Client: The target is an enoyl reductase (ER) domain-containing protein from Spermatophyta.

Target sequence: MMLLVWWIGSLAEYTAAEERVLALKPKNLSFVEAASLPLAIETAYEGLERLELSAGKSILVLGGAGGVGTHVIQLAKHVFGASKVAATASTKKLDLLRSLGADLAIDYTKENFEDLPEKFDVVYNAVGETDRAVKAVKEGGKVLTIVRPVAPPAFLFLLTSTGTVLEKLKPYLESGKVKPVLDPTGPYPFLKTVEAFAYLETSRATGKVVVYPIP

Starting minibinder: SFDKFNGLMEITAFYKGKTYEVVNIIYKGLVETRVFLDGEIVAEFSYRAKSFEDVIDRVVETVLELN

Folding the sequences together gives this model.
């Protein structure tokens, strides 16, 4: 049996999980929260290492309400010790950014982040506005993008390894300093996700899992 | 539509007691994929897809070929 758990942009889609996945989760997290963690938090963490974010530095997170962005905010603030975390989202999501640790929540529907007088030591770009992203970094600072297109001096980041970050983060996950975030604007209510899992469980016999992407 | 989608699609696959972690960077139908097992890259490729279903099907195919 093959079980799949995935994200699409700020959306999350879940398949039936094996019982052993449930046994590995941090005890204070639901099944859905635990299934949402692995790649998004690893992408956020390794990306922050590649940006050389450290205590006392400032960061701008583009796409702060997305699956990766929500973890970048939390890790930057609570794990890497950033002195200032700015993040972009739409109007309805600004309070979410602040609750995750953003010191400055930027409404991209009302202002252009690249026009603000403040520049940042590093920029984490999860939204593909790379030519704007590079305008927000201090001279000599680093800009990472996890999506295309790429514009100098930004670099495209692809995850290089998995598995070690969750062990490092386990105390933060168990204390609640870092939490998985389900996209509150996602089109998939939790009940529909459960129905998809139940359907998959009734249909499989021979080591293959059919995954239903929820439209 | 998928043709205009730019983003990251992350997939975890559990098969035969193994956990595969898969990162897909999607840009206007071009997909750049890395597949991890036990922390290490075990497959890496690029291809053109027409839908999110194509991406999932390719991951399933890759995991089956690795076993």

Consultant: Every structure and outcome here is a prediction, not a measurement.

Client: Is L8V+F36Q+E53K an upgrade?

Consultant: No, a large predicted downgrade. In the starting binder, Phe36 on strand 3 lies against target Leu159 through Thr162, Leu8 only grazes the target, and helix residue Glu53 has no stable contact. Losing the aromatic ring is a plausible cause, but the variant cannot be placed reliably, so its contacts are unknown.

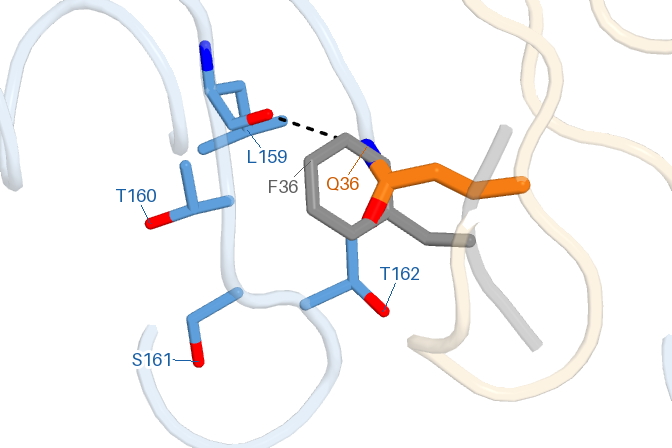
F36Q beside target Leu159 through Thr162, with the old side chain gray, the new one orange and target residues blue. In every panel, a dashed line is a polar contact in that particular model; only those that persist from model to model count as bonds in the text.

Client: Tag the T12P variant: better, worse or tie.

Consultant: A predicted tie, so the start remains the incumbent. On binder strand 1, Thr12 only brushes the target, whereas Pro12 rests on target Leu3 and Val5 and forms a backbone hydrogen bond with Trp6. Losses elsewhere, including binder Glu10's hydrogen bond to target Thr43, may cancel that gain.

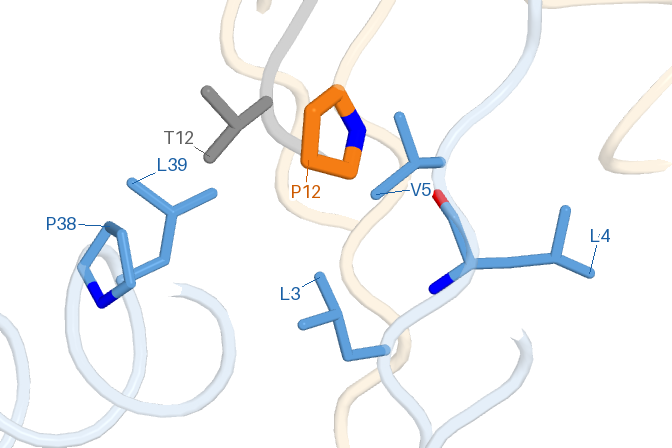
T12P near target Leu3, Leu4, Val5 and Leu39.

Client: Does G7L+R34K+G39Q make a better or a worse binder?

Consultant: A worse one in the predictions, with no dependable binding geometry. In the incumbent, Gly7 skims target Val147, Arg34 hydrogen-bonds to the backbone of target Leu158 and Leu159, and loop residue Gly39 pairs backbones with target Thr162. Lysine may not reproduce arginine's bonds, and replacing glycines may strain the backbone.

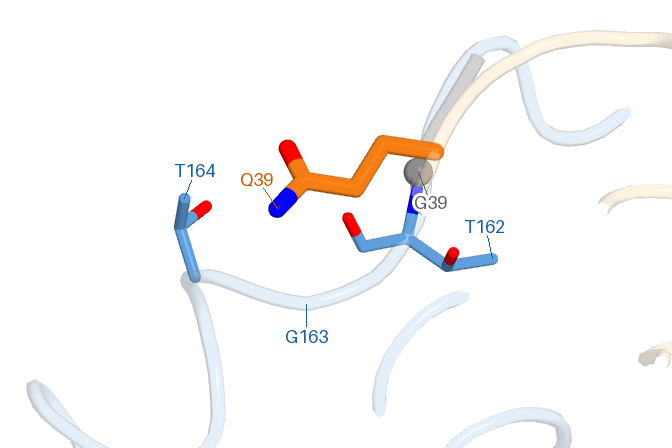
G39Q beside target Thr162, Gly163 and Thr164.

Client: Is E10R+F14V+R34E an upgrade?

Consultant: No, a steep computed downgrade, and its placement is uncertain. The incumbent's Glu10 hydrogen-bonds to target Ala40 and Thr43, and its Phe14 touches target Val21. Valine has less reach, and glutamate cannot donate binder Arg34's hydrogen bonds, but any of these mutations could be responsible.

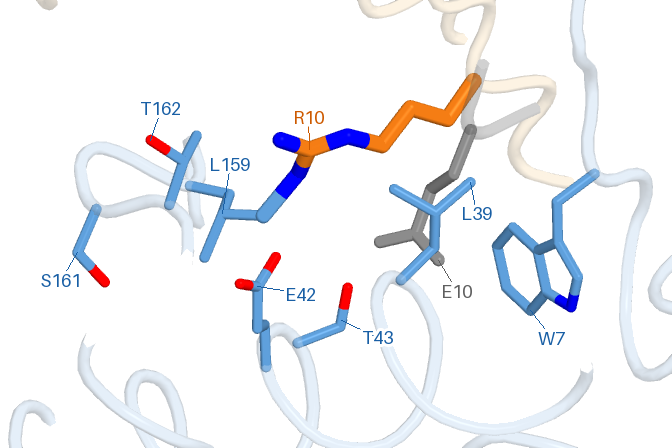
E10R among target Trp7, Leu39, Glu42 and Thr43.

Client: How would you tag M9I+L30Y?

Consultant: Better, by prediction, and both mutations carry forward. Binder Met9 has no lasting contact, while Ile9 meets target Leu3. Binder position 30 stays out of contact either way. The added hydrophobic packing may help, though this step does not separate the mutations.

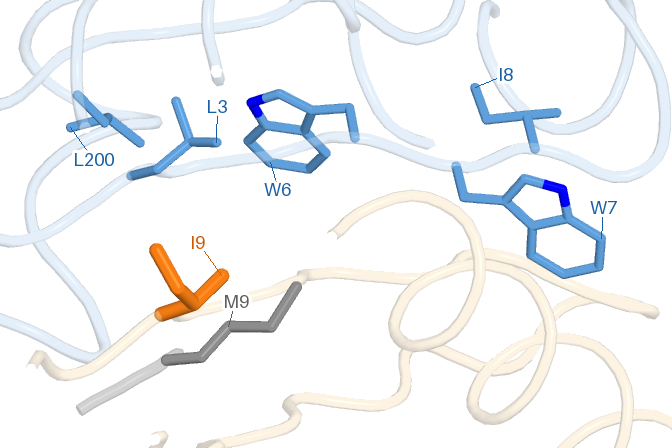
M9I near target Leu3, Trp6, Trp7 and Ile8.

Client: Does F5Y+L8I+F36R make the binder better or worse?

Consultant: Far worse, as modelled. The incumbent's Phe5 contacts target Leu200, its Leu8 contacts target Met2 and Ile146, and its Phe36 covers target Leu159 through Thr162. No trustworthy complex emerges for the variant, but charged arginine may be a poor substitute for that ring.

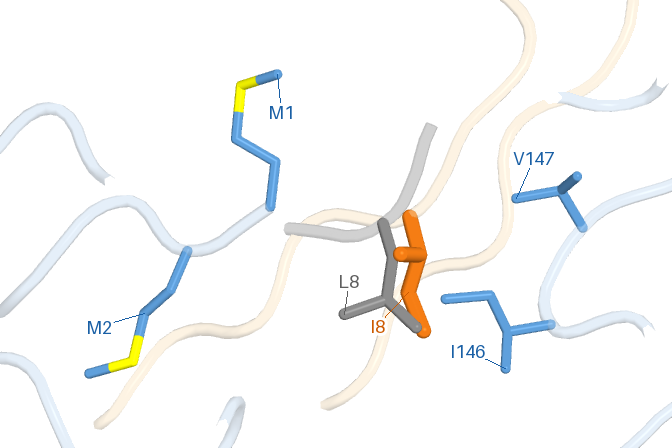
L8I beside target Met1, Met2, Ile146 and Val147.

Client: Is S1D an upgrade?

Consultant: No, a predicted downgrade. Serine or aspartate, the binder's first residue hydrogen-bonds through its backbone to target Glu201. Elsewhere, binder Phe14 loses target Ala17. Repulsion between the acids is conceivable, but the contacts offer no clear explanation.

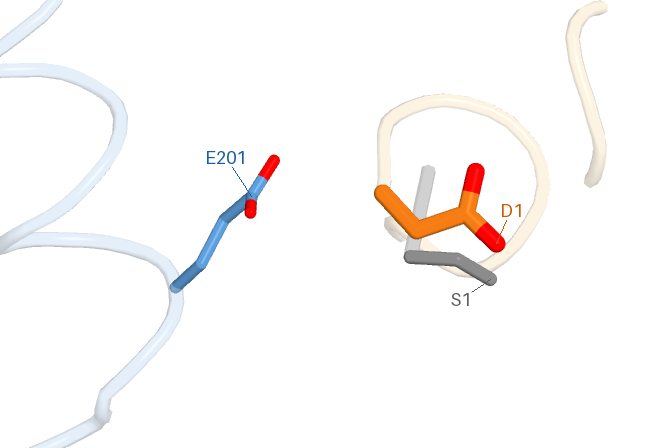
S1D beside target Glu201.

Client: Tag L8F+Y27K as better, worse or tie.

Consultant: Worse, as computed. Binder Phe8 keeps leucine's partners, adds target Val147 and forms backbone bonds with target Met1 and Leu3. On strand 2, however, binder Tyr27's packing against target Arg148 and Pro149 gives way to a lysine hydrogen bond to Arg148's backbone. That trade, with losses elsewhere, may outweigh the gains.

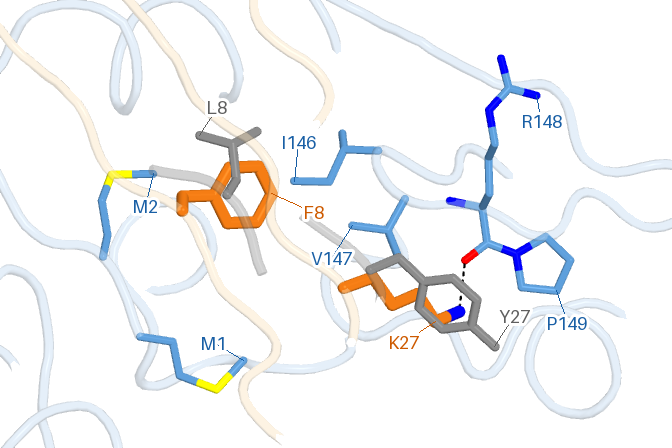
L8F+Y27K with target Met1, Met2 and Ile146 through Pro149.

Client: Does I9M+E10M+E21L give a better or a worse binder?

Consultant: Neither; its predicted binding is comparable, and the incumbent stays. Binder residue 9 moves from target Leu3 to Trp6. Binder Met10 lies against target Trp7, Leu39, Ala40 and Thr43 but lacks Glu10's salt bridge to target Lys208. Binder Leu21 removes a negative charge near target Glu42, along with a hydrogen bond to Thr162. New packing may roughly balance the lost polar bonds.

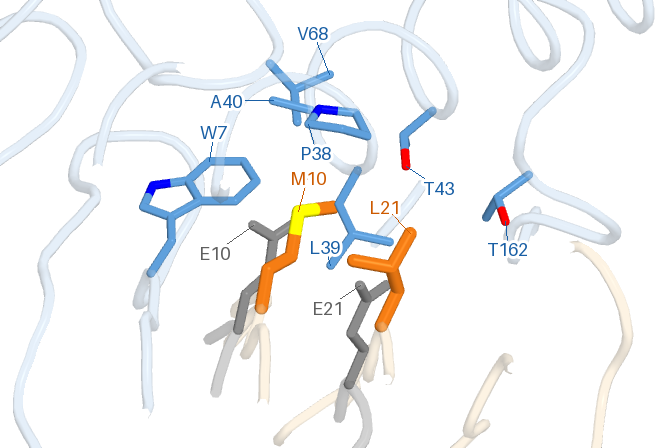
E10M+E21L among target Trp7, Pro38, Leu39, Ala40, Thr43 and Thr162.

Client: Is S1D+E10F+F52L an upgrade?

Consultant: Yes, a predicted upgrade, and it becomes the incumbent. Binder Phe10 gives up glutamate's polar bonds and sits against target Leu39, Ala40 and Val68, a nonpolar patch that should suit a ring. On the binder's helix, Leu52 keeps target Phe197 and exchanges Glu201 for Thr193. Binder Asp1 keeps its backbone bond. Since S1D alone is unfavorable, the gain probably comes from one or both of the others.

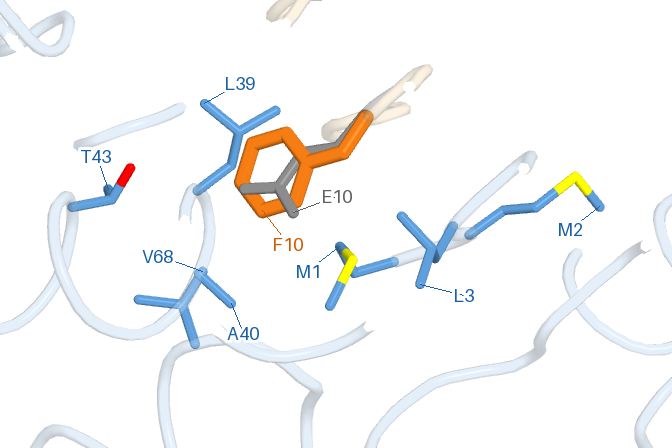
E10F beside target Leu3, Leu39, Ala40 and Val68.

Client: Which tag does I25R get?

Consultant: Better, in the predictions, so it carries forward. On binder strand 2, Ile25 contacts target Leu156 and Leu158. Arg25 keeps both, adds target Val147 and hydrogen-bonds to the backbone of Ile146 and Phe157. Its long stem can pack while its tip donates to carbonyls, which apparently outweighs the like charge of nearby target Arg148.

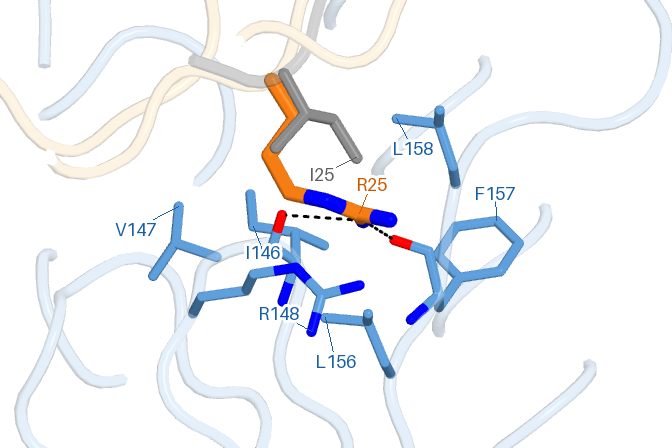
I25R with target Ile146 through Arg148 and Leu156 through Leu158.

Client: Does V22F turn this into a better or a worse binder?

Consultant: Neither; it is computed to be comparable and is not kept. Either side chain at this strand 2 position only grazes target Leu39. The binder shifts, gaining some contacts and losing others, so the extra bulk seems to buy nothing.

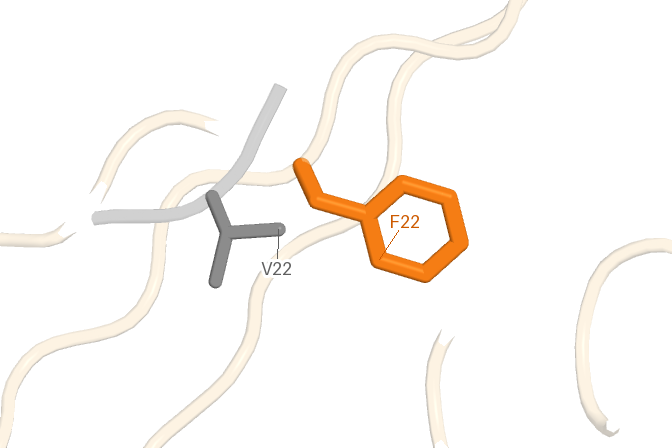
V22F, with no target residue close enough to draw.

Client: Is F10L+R25I+L52F an upgrade?

Consultant: No, a large modelled downgrade. Binder Leu10 retains target Leu39 and Ala40 but loses Leu3 and Val68, and binder Ile25 forfeits arginine's backbone bonds. Binder Phe52 regains target Phe197 and Glu201, evidently without compensating. Undoing I25R probably explains part of the drop.

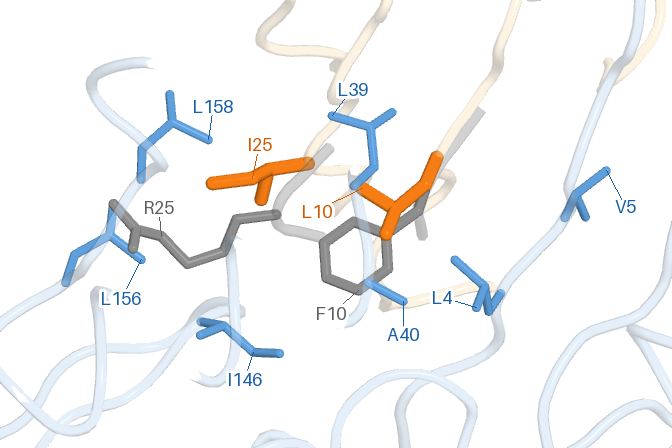
F10L+R25I with target Leu39, Ala40, Ile146, Leu156 and Leu158.

Client: Better, worse or tie for R34H+L52D?

Consultant: Worse, by prediction. Binder His34 keeps the hydrogen bond to target Leu159 but loses the one to Leu158, perhaps because it is shorter than arginine. Binder residue 52 goes from brushing target Leu4 to brushing Lys192, and the whole binder shifts. Either mutation could contribute.

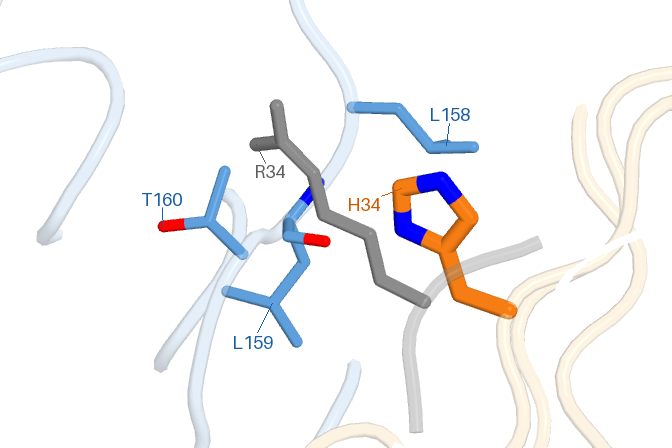
R34H beside target Leu158, Leu159 and Thr160.

Client: Is the binder better or worse with I9H+E32D?

Consultant: Neither; expected binding is similar, and the incumbent holds. Binder His9 loses isoleucine's contact with target Leu4, while Asp32 preserves glutamate's salt bridge to target Arg148. The binder repositions, and new contacts with target Phe31 and Ala35 may offset its losses.

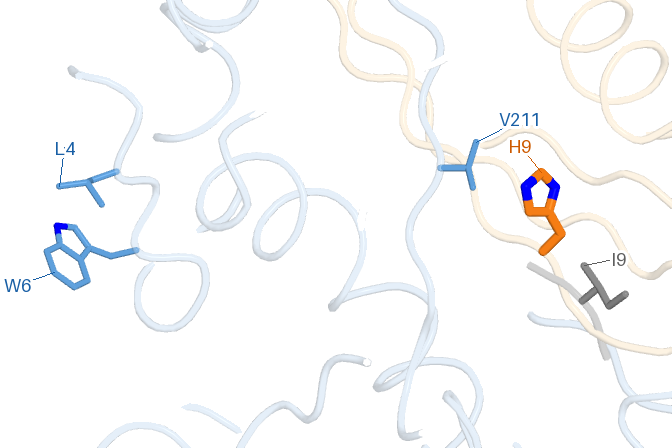
I9H near target Leu4, Trp6 and Val211.

Client: Is R25W+E32W+F36L an upgrade?

Consultant: No, a severe predicted downgrade. Binder Trp25 still bonds to target Ile146 but not to Phe157. Binder Trp32 loses the salt bridge to target Arg148, and binder Leu36 keeps only Ser161 and Thr162 of the target stretch that phenylalanine covers. These losses probably add up.

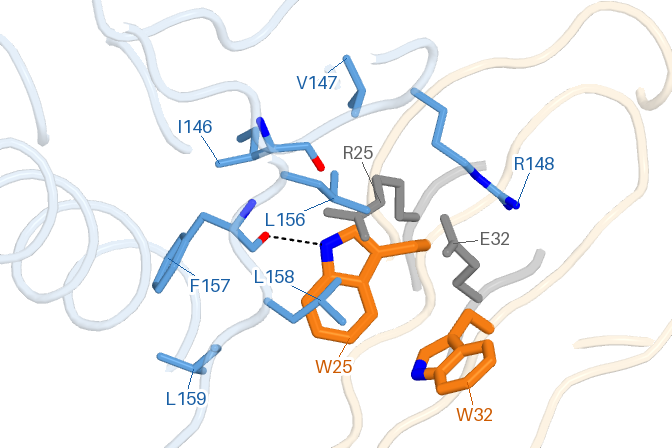
R25W+E32W with target Ile146 through Arg148 and Leu156 through Leu159.

Client: Which design comes out best overall?

Consultant: The one carrying S1D+M9I+E10F+I25R+L30Y+F52L. It is predicted to bind far better than the start, with a confidently modelled interface.

Final sequence: DFDKFNGLIFITAFYKGKTYEVVNRIYKGYVETRVFLDGEIVAEFSYRAKSLEDVIDRVVETVLELN

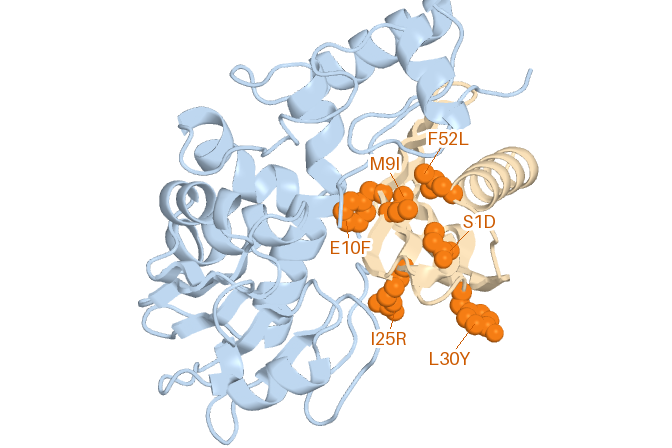
The final complex, with the target pale blue, the binder pale orange and side chains that differ from the start as orange spheres.

Client: What does this target want from a binder?

Consultant: The predictions favor a sheet that combines nonpolar packing with hydrogen bonds to the target's backbone. On binder strand 1, that means Phe10 against target Leu39, Ala40 and Val68, flanked by hydrophobic residues at binder positions 8, 9, 11 and 14. On strand 2, binder Arg25 bonds to target Ile146 and Phe157 and is the only gain shown in isolation, while binder Tyr27 covers target Arg148 and Pro149. On strand 3, they favor an acid at binder position 32 for target Arg148, with binder Arg34 and Phe36 along target Leu158 through Thr162.

They argue against replacing binder Leu8, Arg34 or Phe36, though that evidence always comes from combined mutations. Extra bulk at position 22, which hardly reaches the target, brings no predicted benefit.